Side chains at the interface between a nanobody and a DUF3618 protein

A glycine within a helix, with no side chain to cover its backbone, marked the site on the target, a DUF3618 domain-containing protein from Actinomycetes. Nearby lay an arginine, a hydrophobic patch and several acidic residues. Every structure and outcome described here was computed, and none rests on a measurement of affinity.

Target sequence: MRSLGQGPVTGGEEDPRVTELRTAVSRLRRELAALRADFPDRATAEEELAALAAMTCEGVPEIPRLRGSLLVLAGAIGSMSALSGALRAVRAAVDLFGAPARRGQESRPRPDHSSDANSPRS

Starting nanobody, numbered sequentially along its chain: ELQLVESGGGLVQAGGSLTVSCAASGFTSIGGTAHWSRQAPGKERELVATISMEGEAVYADTVKGRFTISRDNAKNTLYLQMNSLKPEDTAMYYCARLGPMWWFSSYWGQGTQVTVSG

Modelled complex:
């Protein structure tokens, strides 16, 4: 038997909202990097996305910063139609942090129900 | 170097309206996307609205439907029209050019105080 804290670590306990946000941010960063258009706020968007990505590695981000970052991104790239889908995904992921409390229904009760942890790292 | 000066704050009754403005000093253009933010006593700073060079506006949920951001690029001036004011809108209001890591304090000027009595 496994004697050293080895059992399967079901749930991993990463907040699924953080996972969703990291995925959306990574997508938008890739699509922005692939976009060759020159526009005034490109550097602002790139730097804000890097800051968002860093926040997803530090646990659950502070909600006011997430909302501020979303507003920065929407202002900087909201008119770029090529990025609208990826930006919408980031907006949806940020909105998960502002949703009403789920009455203590954290993600623990459904590790299998989500079919996958949907972790971008295997 | 961009320097923005906020003005137009004051005391207003709940349900009232107020417009604050900010103007760039000297010959420097605002350029790019600009924003209004606010900070109430004892609370964290809150980004209120942004507006692009093309006039596209984005609002925080706490003010959506009540506040309108606008800009006059010819006058190099940014405005925030605040309607249906509530006591929780009481704060120091700041404008700035949108930049990375907007939450850093080095972007903020003196601000203009809005006080909503209820």

In the starting model, binder Leu47, Thr50 and Val58 gathered around target Leu71, and binder Thr33 hydrogen-bonded to target Asp41. The third binding loop, CDR3, lay against target Glu47, Glu48, Arg65, Gly68 and Val72. Each variant was made from the current lead and compared with it.

The first edit changed glycine 99 to asparagine in CDR3, where the glycine grazed target Thr44, Glu48 and Val72. It was predicted to impair binding. No reliable pose emerged, but the loop may have needed the small size or backbone freedom of glycine.

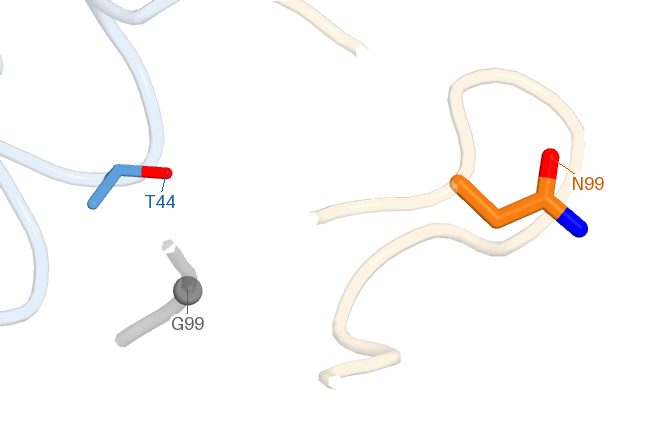
Glycine 99 to asparagine near target Thr44, with the old residue gray, the new one orange and the target blue. Here and below, any dashes link polar atoms that lie close in one sampled model; the text counts only contacts that most of the models share.

The next variant combined glutamate 56 to phenylalanine, valine 58 to asparagine, tryptophan 102 to glycine and tryptophan 103 to tyrosine. In that order, the old residues met target Gly78 and Ser79 (faintly), Leu71 and Ala74, Gly68 and Val72, and Arg65. The variant was predicted to bind worse and could not be placed with confidence, leaving the cause unresolved.

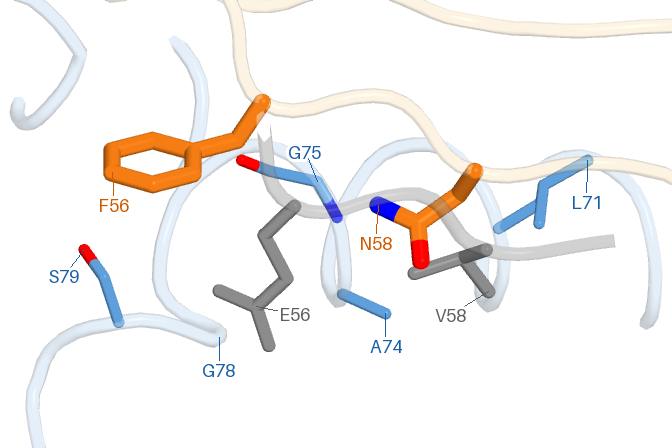
Valine 58 to asparagine and glutamate 56 to phenylalanine, with target Leu71, Ala74, Gly78 and Ser79.

Methionine 53 to threonine altered a CDR2 residue that had no consistent contact. This edit was predicted to improve binding greatly, and the variant became the current lead. In a shifted pose, Thr53 rested on target Pro40 and hydrogen-bonded to Asp41 through both backbone and side chain, while binder Glu54 also reached Pro40. A short side chain bearing a hydroxyl probably suited a close approach to the carboxylate.

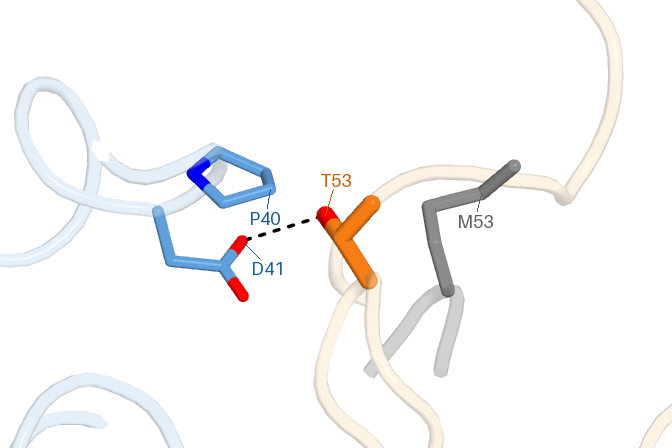
Methionine 53 to threonine, with target Pro40 and Asp41.

Threonine 50 to valine was paired with serine 52 to tryptophan in CDR2. The threonine lay on target Leu71, and the serine brushed Asp41 and Gly75. The pair was predicted to be tolerated, with no clear gain, and was not kept. Trp52 spread over target Asp41, Thr44, Gly75 and Ala76, but the pose moved and binder Thr33 and Thr53 lost contacts, perhaps cancelling the benefit.

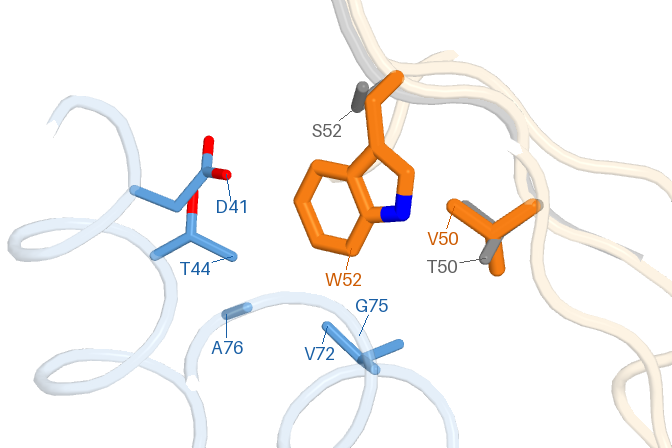
Serine 52 to tryptophan and threonine 50 to valine, with target Asp41, Thr44, Val72 and Gly75.

Threonine 33 to asparagine, glutamate 54 to glutamine, glycine 99 to proline and methionine 101 to aspartate spanned all three loops. The original residues touched target Asp41 and Thr44, Pro40, Glu47 (lightly) and Ala51, respectively. Together the edits were predicted to destabilize the complex severely, and no dependable pose remained. Proline may have distorted CDR3, or the aspartate may have been repelled by the acidic helix.

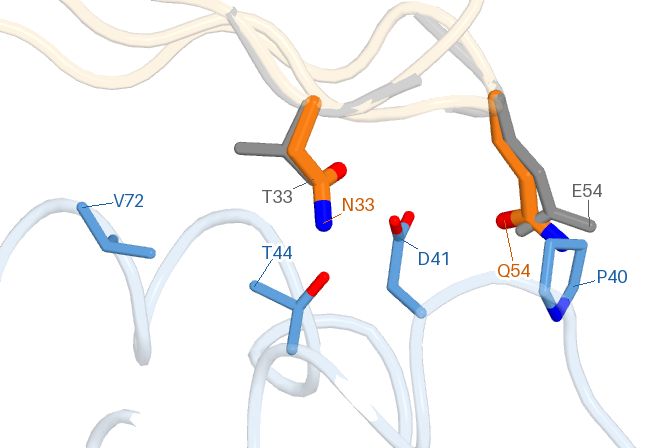
Threonine 33 to asparagine and glutamate 54 to glutamine, with target Pro40, Asp41 and Thr44.

Serine 52 to aspartate revisited the light contact with target Asp41 and Gly75. It was predicted to be highly damaging. Asp52 hydrogen-bonded to target Ser79, but the binder shifted, lifting its Leu47 off target Gly68 and its Thr50 off Leu71. Repulsion from target Asp41 was a likely cause.

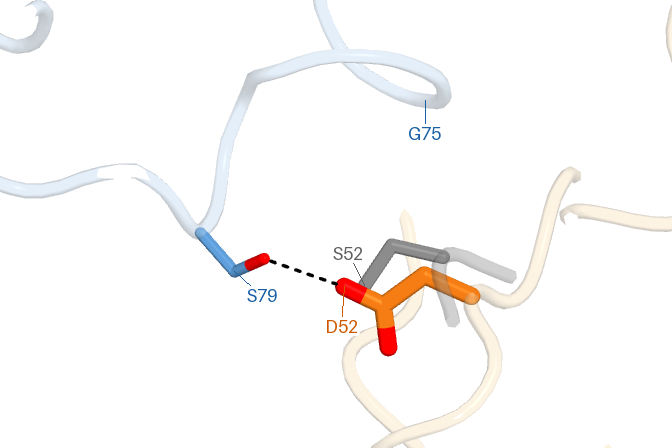
Serine 52 to aspartate, with target Gly75 and Ser79.

Tryptophan 103 to tyrosine replaced a CDR3 ring that lay against target Met55 and Arg65. The variant was predicted to bind worse. Tyrosine retained only Arg65, and binder Trp102 lost its hydrogen bond to that residue's backbone. The smaller ring apparently covered this surface less well.

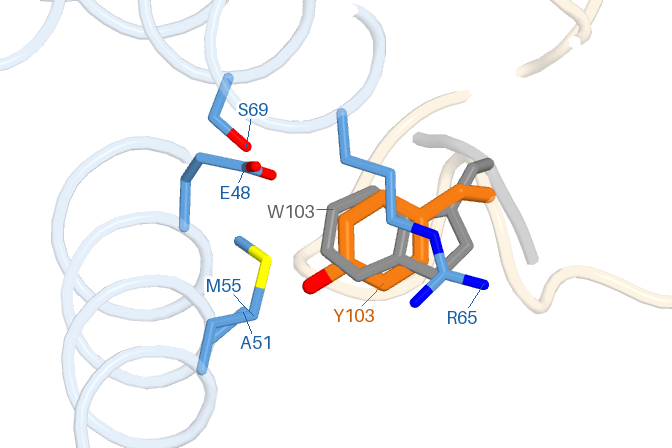
Tryptophan 103 to tyrosine, with target Met55 and Arg65.

Tyrosine 59 to threonine changed a CDR2 residue that only skimmed target Leu71. Predicted binding was essentially unchanged, and the current lead stayed. Threonine made the same marginal contact, suggesting that the ring contributed little.

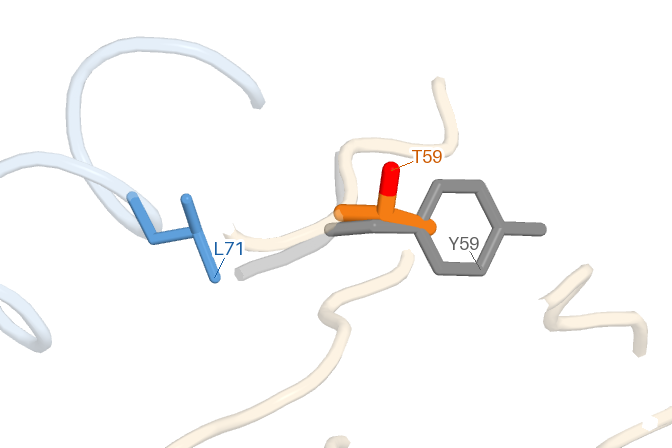
Tyrosine 59 to threonine, with target Leu71.

Tryptophan 102 to valine came next. The tryptophan covered target Arg65, Gly68 and Ser69 and formed hydrogen bonds with Glu48 and the Arg65 backbone. The edit was predicted to impair binding sharply, leaving no trustworthy pose. A short, branched side chain presumably could not replace a flat ring lying over the helix glycine.

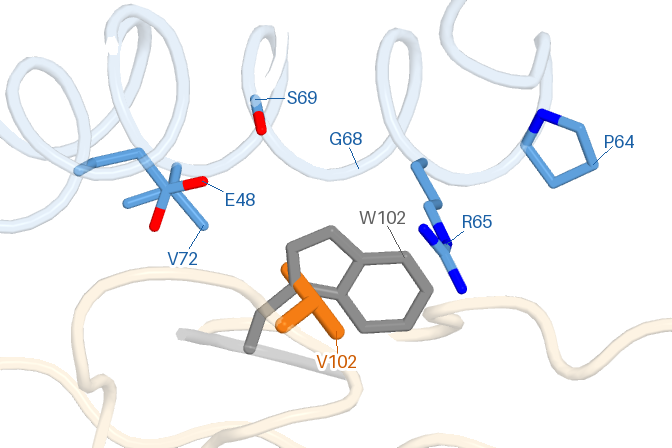
Tryptophan 102 to valine, with target Glu48, Arg65, Gly68 and Ser69.

Another variant joined threonine 53 to valine, glutamate 54 to phenylalanine, proline 100 to tyrosine and tryptophan 102 to phenylalanine. The first two positions met the target loop at Pro40, the proline grazed Glu47 and Glu48, and the tryptophan covered Gly68. This variant was predicted to bind far worse. Its pose was uncertain, although removing hydrogen-bond donors from binder positions 53 and 102 may have contributed.

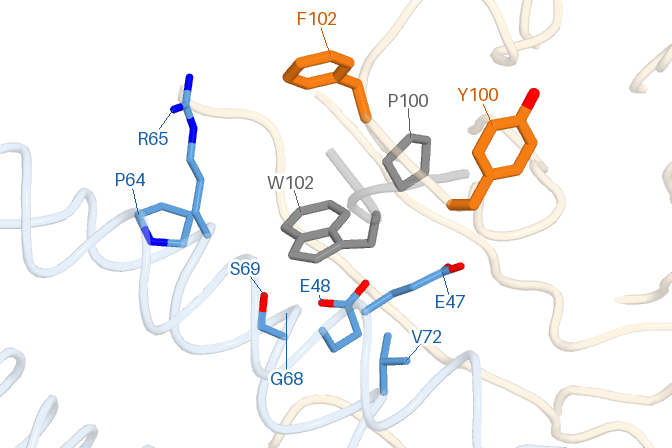
Tryptophan 102 to phenylalanine and proline 100 to tyrosine, with target Glu47, Glu48, Arg65 and Gly68.

Tryptophan 103 to glutamate put an acid where the ring had met target Met55 and Arg65. It was predicted to destabilize the complex. Despite its opposite charge, the glutamate scarcely reached Arg65, and in the altered pose binder Leu47 and Thr50 lost helix contacts. Surface coverage seemed to matter more here than charge.

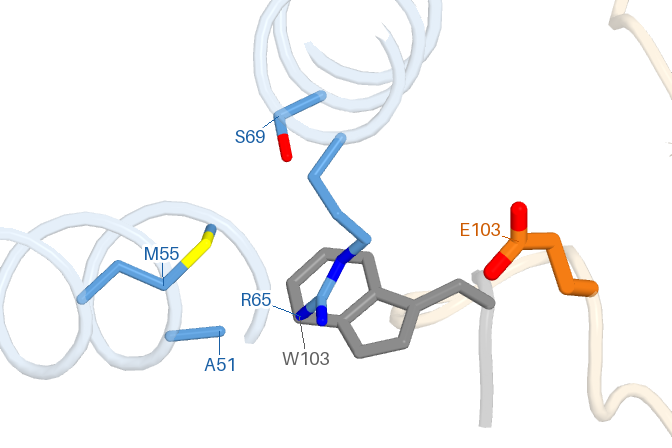
Tryptophan 103 to glutamate, with target Met55 and Arg65.

Threonine 33 to tryptophan and threonine 53 to serine changed two hydrogen-bond partners of target Asp41. The combination was predicted to be very damaging and gave no reliable pose. The bulky ring may have crowded the space beside CDR1, although neither edit was tested alone.

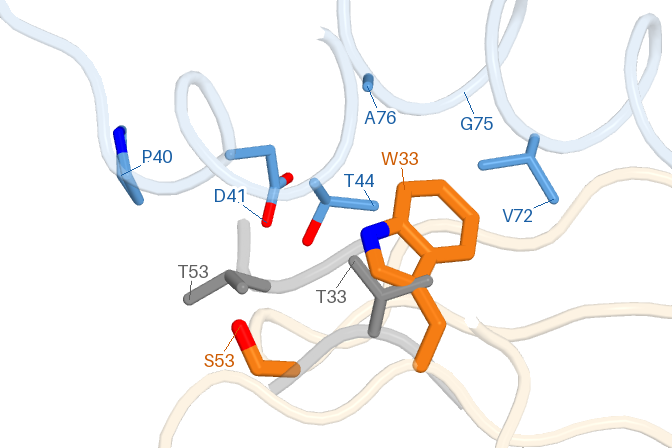
Threonine 33 to tryptophan and threonine 53 to serine, with target Pro40, Asp41 and Thr44.

Threonine 53 to serine then appeared with valine 58 to alanine, tryptophan 102 to glycine and tryptophan 103 to tyrosine. The threonine held target Pro40 and Asp41, the valine met Leu71 and Ala74, and both tryptophans touched Arg65. The set was predicted to impair binding. Tyr103 moved onto target Gly68 and Val72, but Ser53 lost target Pro40 and Ala58 lost target Ala74. Thinner packing by CDR2 could have been part of the cost.

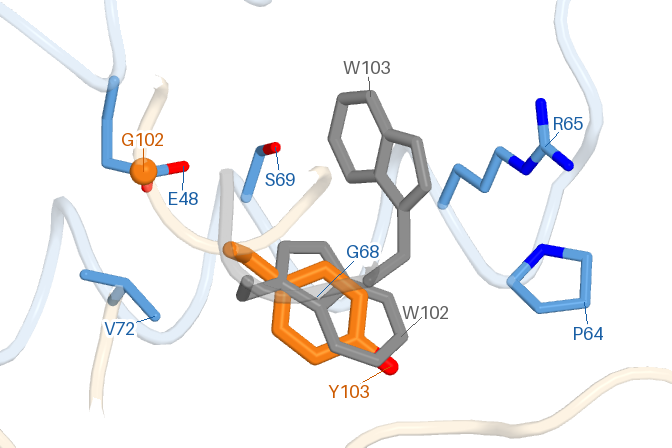
Tryptophan 103 to tyrosine and tryptophan 102 to glycine, with target Glu48, Gly68 and Val72.

Glutamate 54 to glycine, glutamate 56 to phenylalanine and alanine 57 to proline were combined with tryptophan 103 to tyrosine. The glutamates touched target Pro40 and Gly75, the alanine had no regular partner, and the tryptophan met Met55 and Arg65. The variant was predicted to bind worse. The pose shifted, the edited CDR2 residues made faint contact at most, and binder Trp102 withdrew from target Arg65 and Ser69. The tyrosine, unfavorable alone, may have shared the blame.

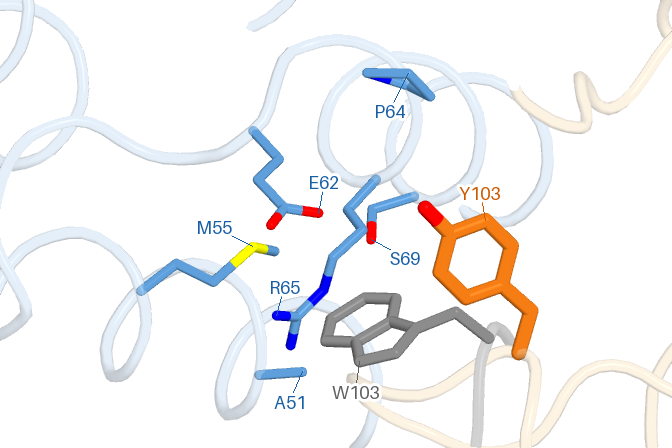
Tryptophan 103 to tyrosine, with target Met55, Arg65 and Ser69.

Valine 58 to alanine, now alone, shortened the side chain resting on target Leu71 and Ala74. It was predicted to be damaging. Alanine reached only Ala74, so the extra methyl groups of valine probably helped to bury the hydrophobic patch.

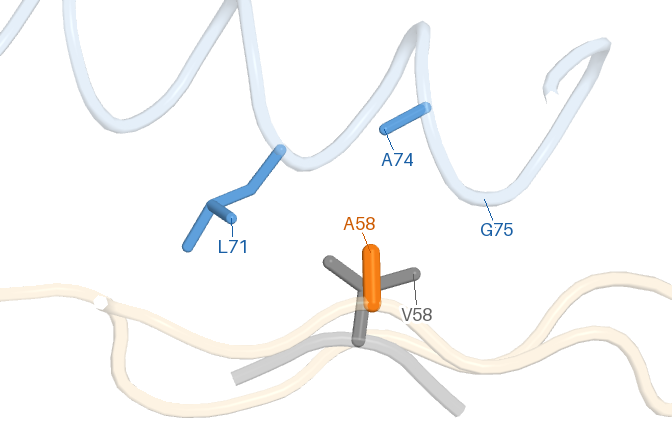
Valine 58 to alanine, with target Leu71, Ala74 and Gly75.

Isoleucine 30 to serine accompanied tryptophan 102 to glycine. The CDR1 isoleucine had no lasting contact, whereas the tryptophan covered target Arg65, Gly68 and Ser69. The pair was predicted to stabilize the complex, and both edits entered the current lead. Ser30 made no steady contact and Gly102 very little, but binder Trp103 took over the site on target Gly68, along with the hydrogen bonds to Glu48 and the Arg65 backbone. Glycine may have allowed a rearrangement that valine did not, although its effect was not separated from that of Ser30. Both earlier Gly102 variants had also replaced binder Val58 and Trp103, which could explain their different outcomes.

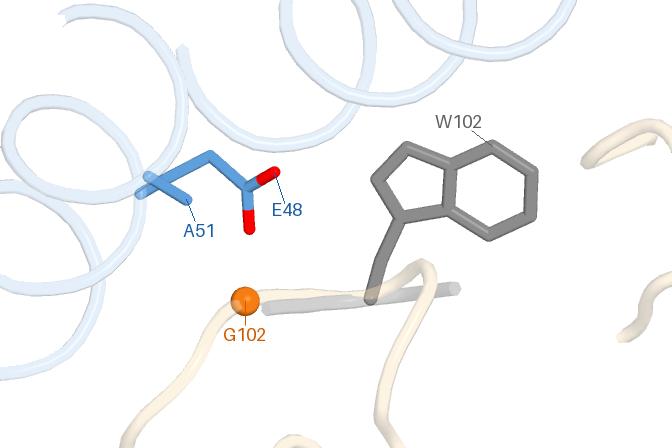
Tryptophan 102 to glycine, with target Glu48 and Ala51.

The following variant carried glutamate 54 to methionine, glutamate 56 to arginine, tryptophan 103 to tyrosine and phenylalanine 104 to serine. The glutamates met target Pro40 and, faintly, Gly75; the tryptophan spanned Glu48 and the helix from Arg65 to Val72; and the phenylalanine leaned on Arg65. These edits were predicted to be advantageous, and all were carried forward. Met54 added a backbone hydrogen bond to target Asp41, and Arg56 bonded to the backbone of target Ala74 while lying along Gly75 and Gly78. Tyr103 covered target Gly68, Ser69 and Val72, a different role from the one it had beside binder Trp102, and Ser104 hydrogen-bonded to target Arg65. Removing two acids near an acidic site may also have helped, but no single edit could be credited.

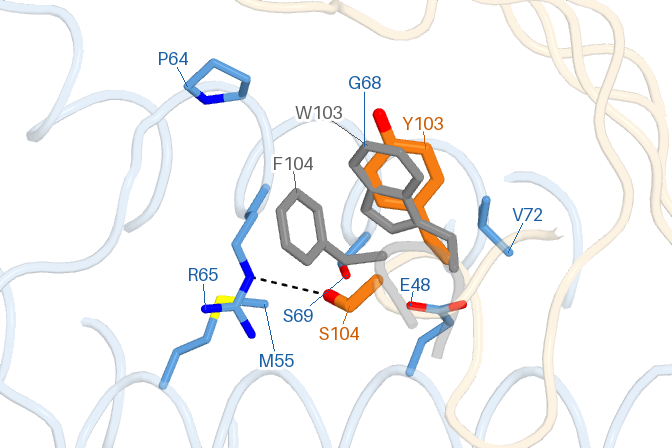
Tryptophan 103 to tyrosine and phenylalanine 104 to serine, with target Glu48, Arg65, Gly68 and Val72.

Serine 52 to phenylalanine, threonine 53 to isoleucine, leucine 98 to asparagine and tyrosine 103 to isoleucine were made together. The serine and threonine hydrogen-bonded to target Asp41, the leucine touched Val72, and the tyrosine lay over Gly68. The variant was predicted to bind worse. Phe52 packed broadly and Asn98 bonded to target Glu47 and Glu48, but both hydroxyl bonds to Asp41 vanished, and Ile103 kept only its backbone bond to target Glu48. Those losses probably outweighed the gains.

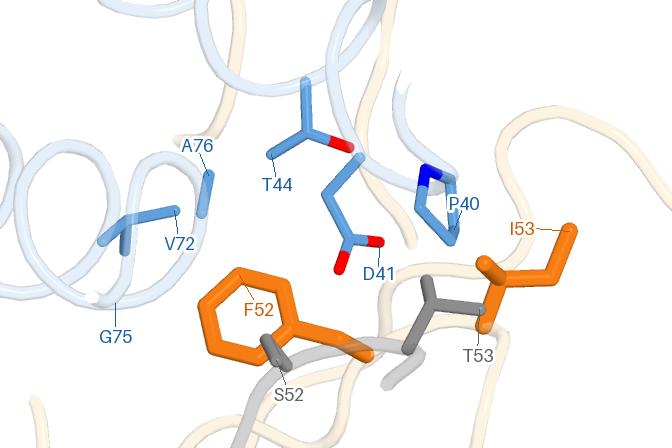
Serine 52 to phenylalanine and threonine 53 to isoleucine, with target Pro40, Asp41, Thr44 and Gly75.

The best design therefore differed from the start by Ser30, Thr53, Met54, Arg56, Gly102, Tyr103 and Ser104. It was predicted to bind far better than the starting nanobody, with a confidently modelled interface.

Final sequence: ELQLVESGGGLVQAGGSLTVSCAASGFTSSGGTAHWSRQAPGKERELVATISTMGRAVYADTVKGRFTISRDNAKNTLYLQMNSLKPEDTAMYYCARLGPMGYSSSYWGQGTQVTVSG

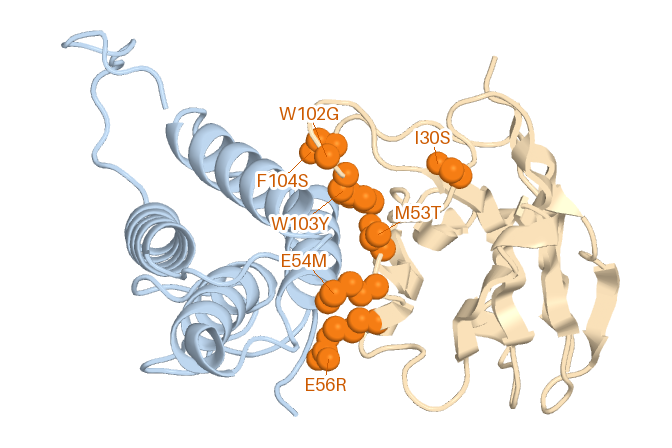
The final complex, with the target pale blue, the binder pale orange and the side chains that differ from the start as orange spheres.

Overall, the predictions favored a binder that engaged three parts of the target. At target Pro40 and Asp41, they favored short hydrogen-bond donors, above all binder Thr53, supported by Ser52 and the Met54 backbone. From target Leu71 to Gly78, they favored packing by binder Val58, alongside Leu47, Thr50, Leu98 and the long side chain of Arg56. Over target Gly68, they favored a flat aromatic ring, supplied by binder Trp102 or by position 103 when glycine preceded it, with Ser104 bonding to target Arg65 in the best design. They disfavored acids at binder positions 52 and 103, alanine at 58, valine at 102 and the tested replacements of Gly99.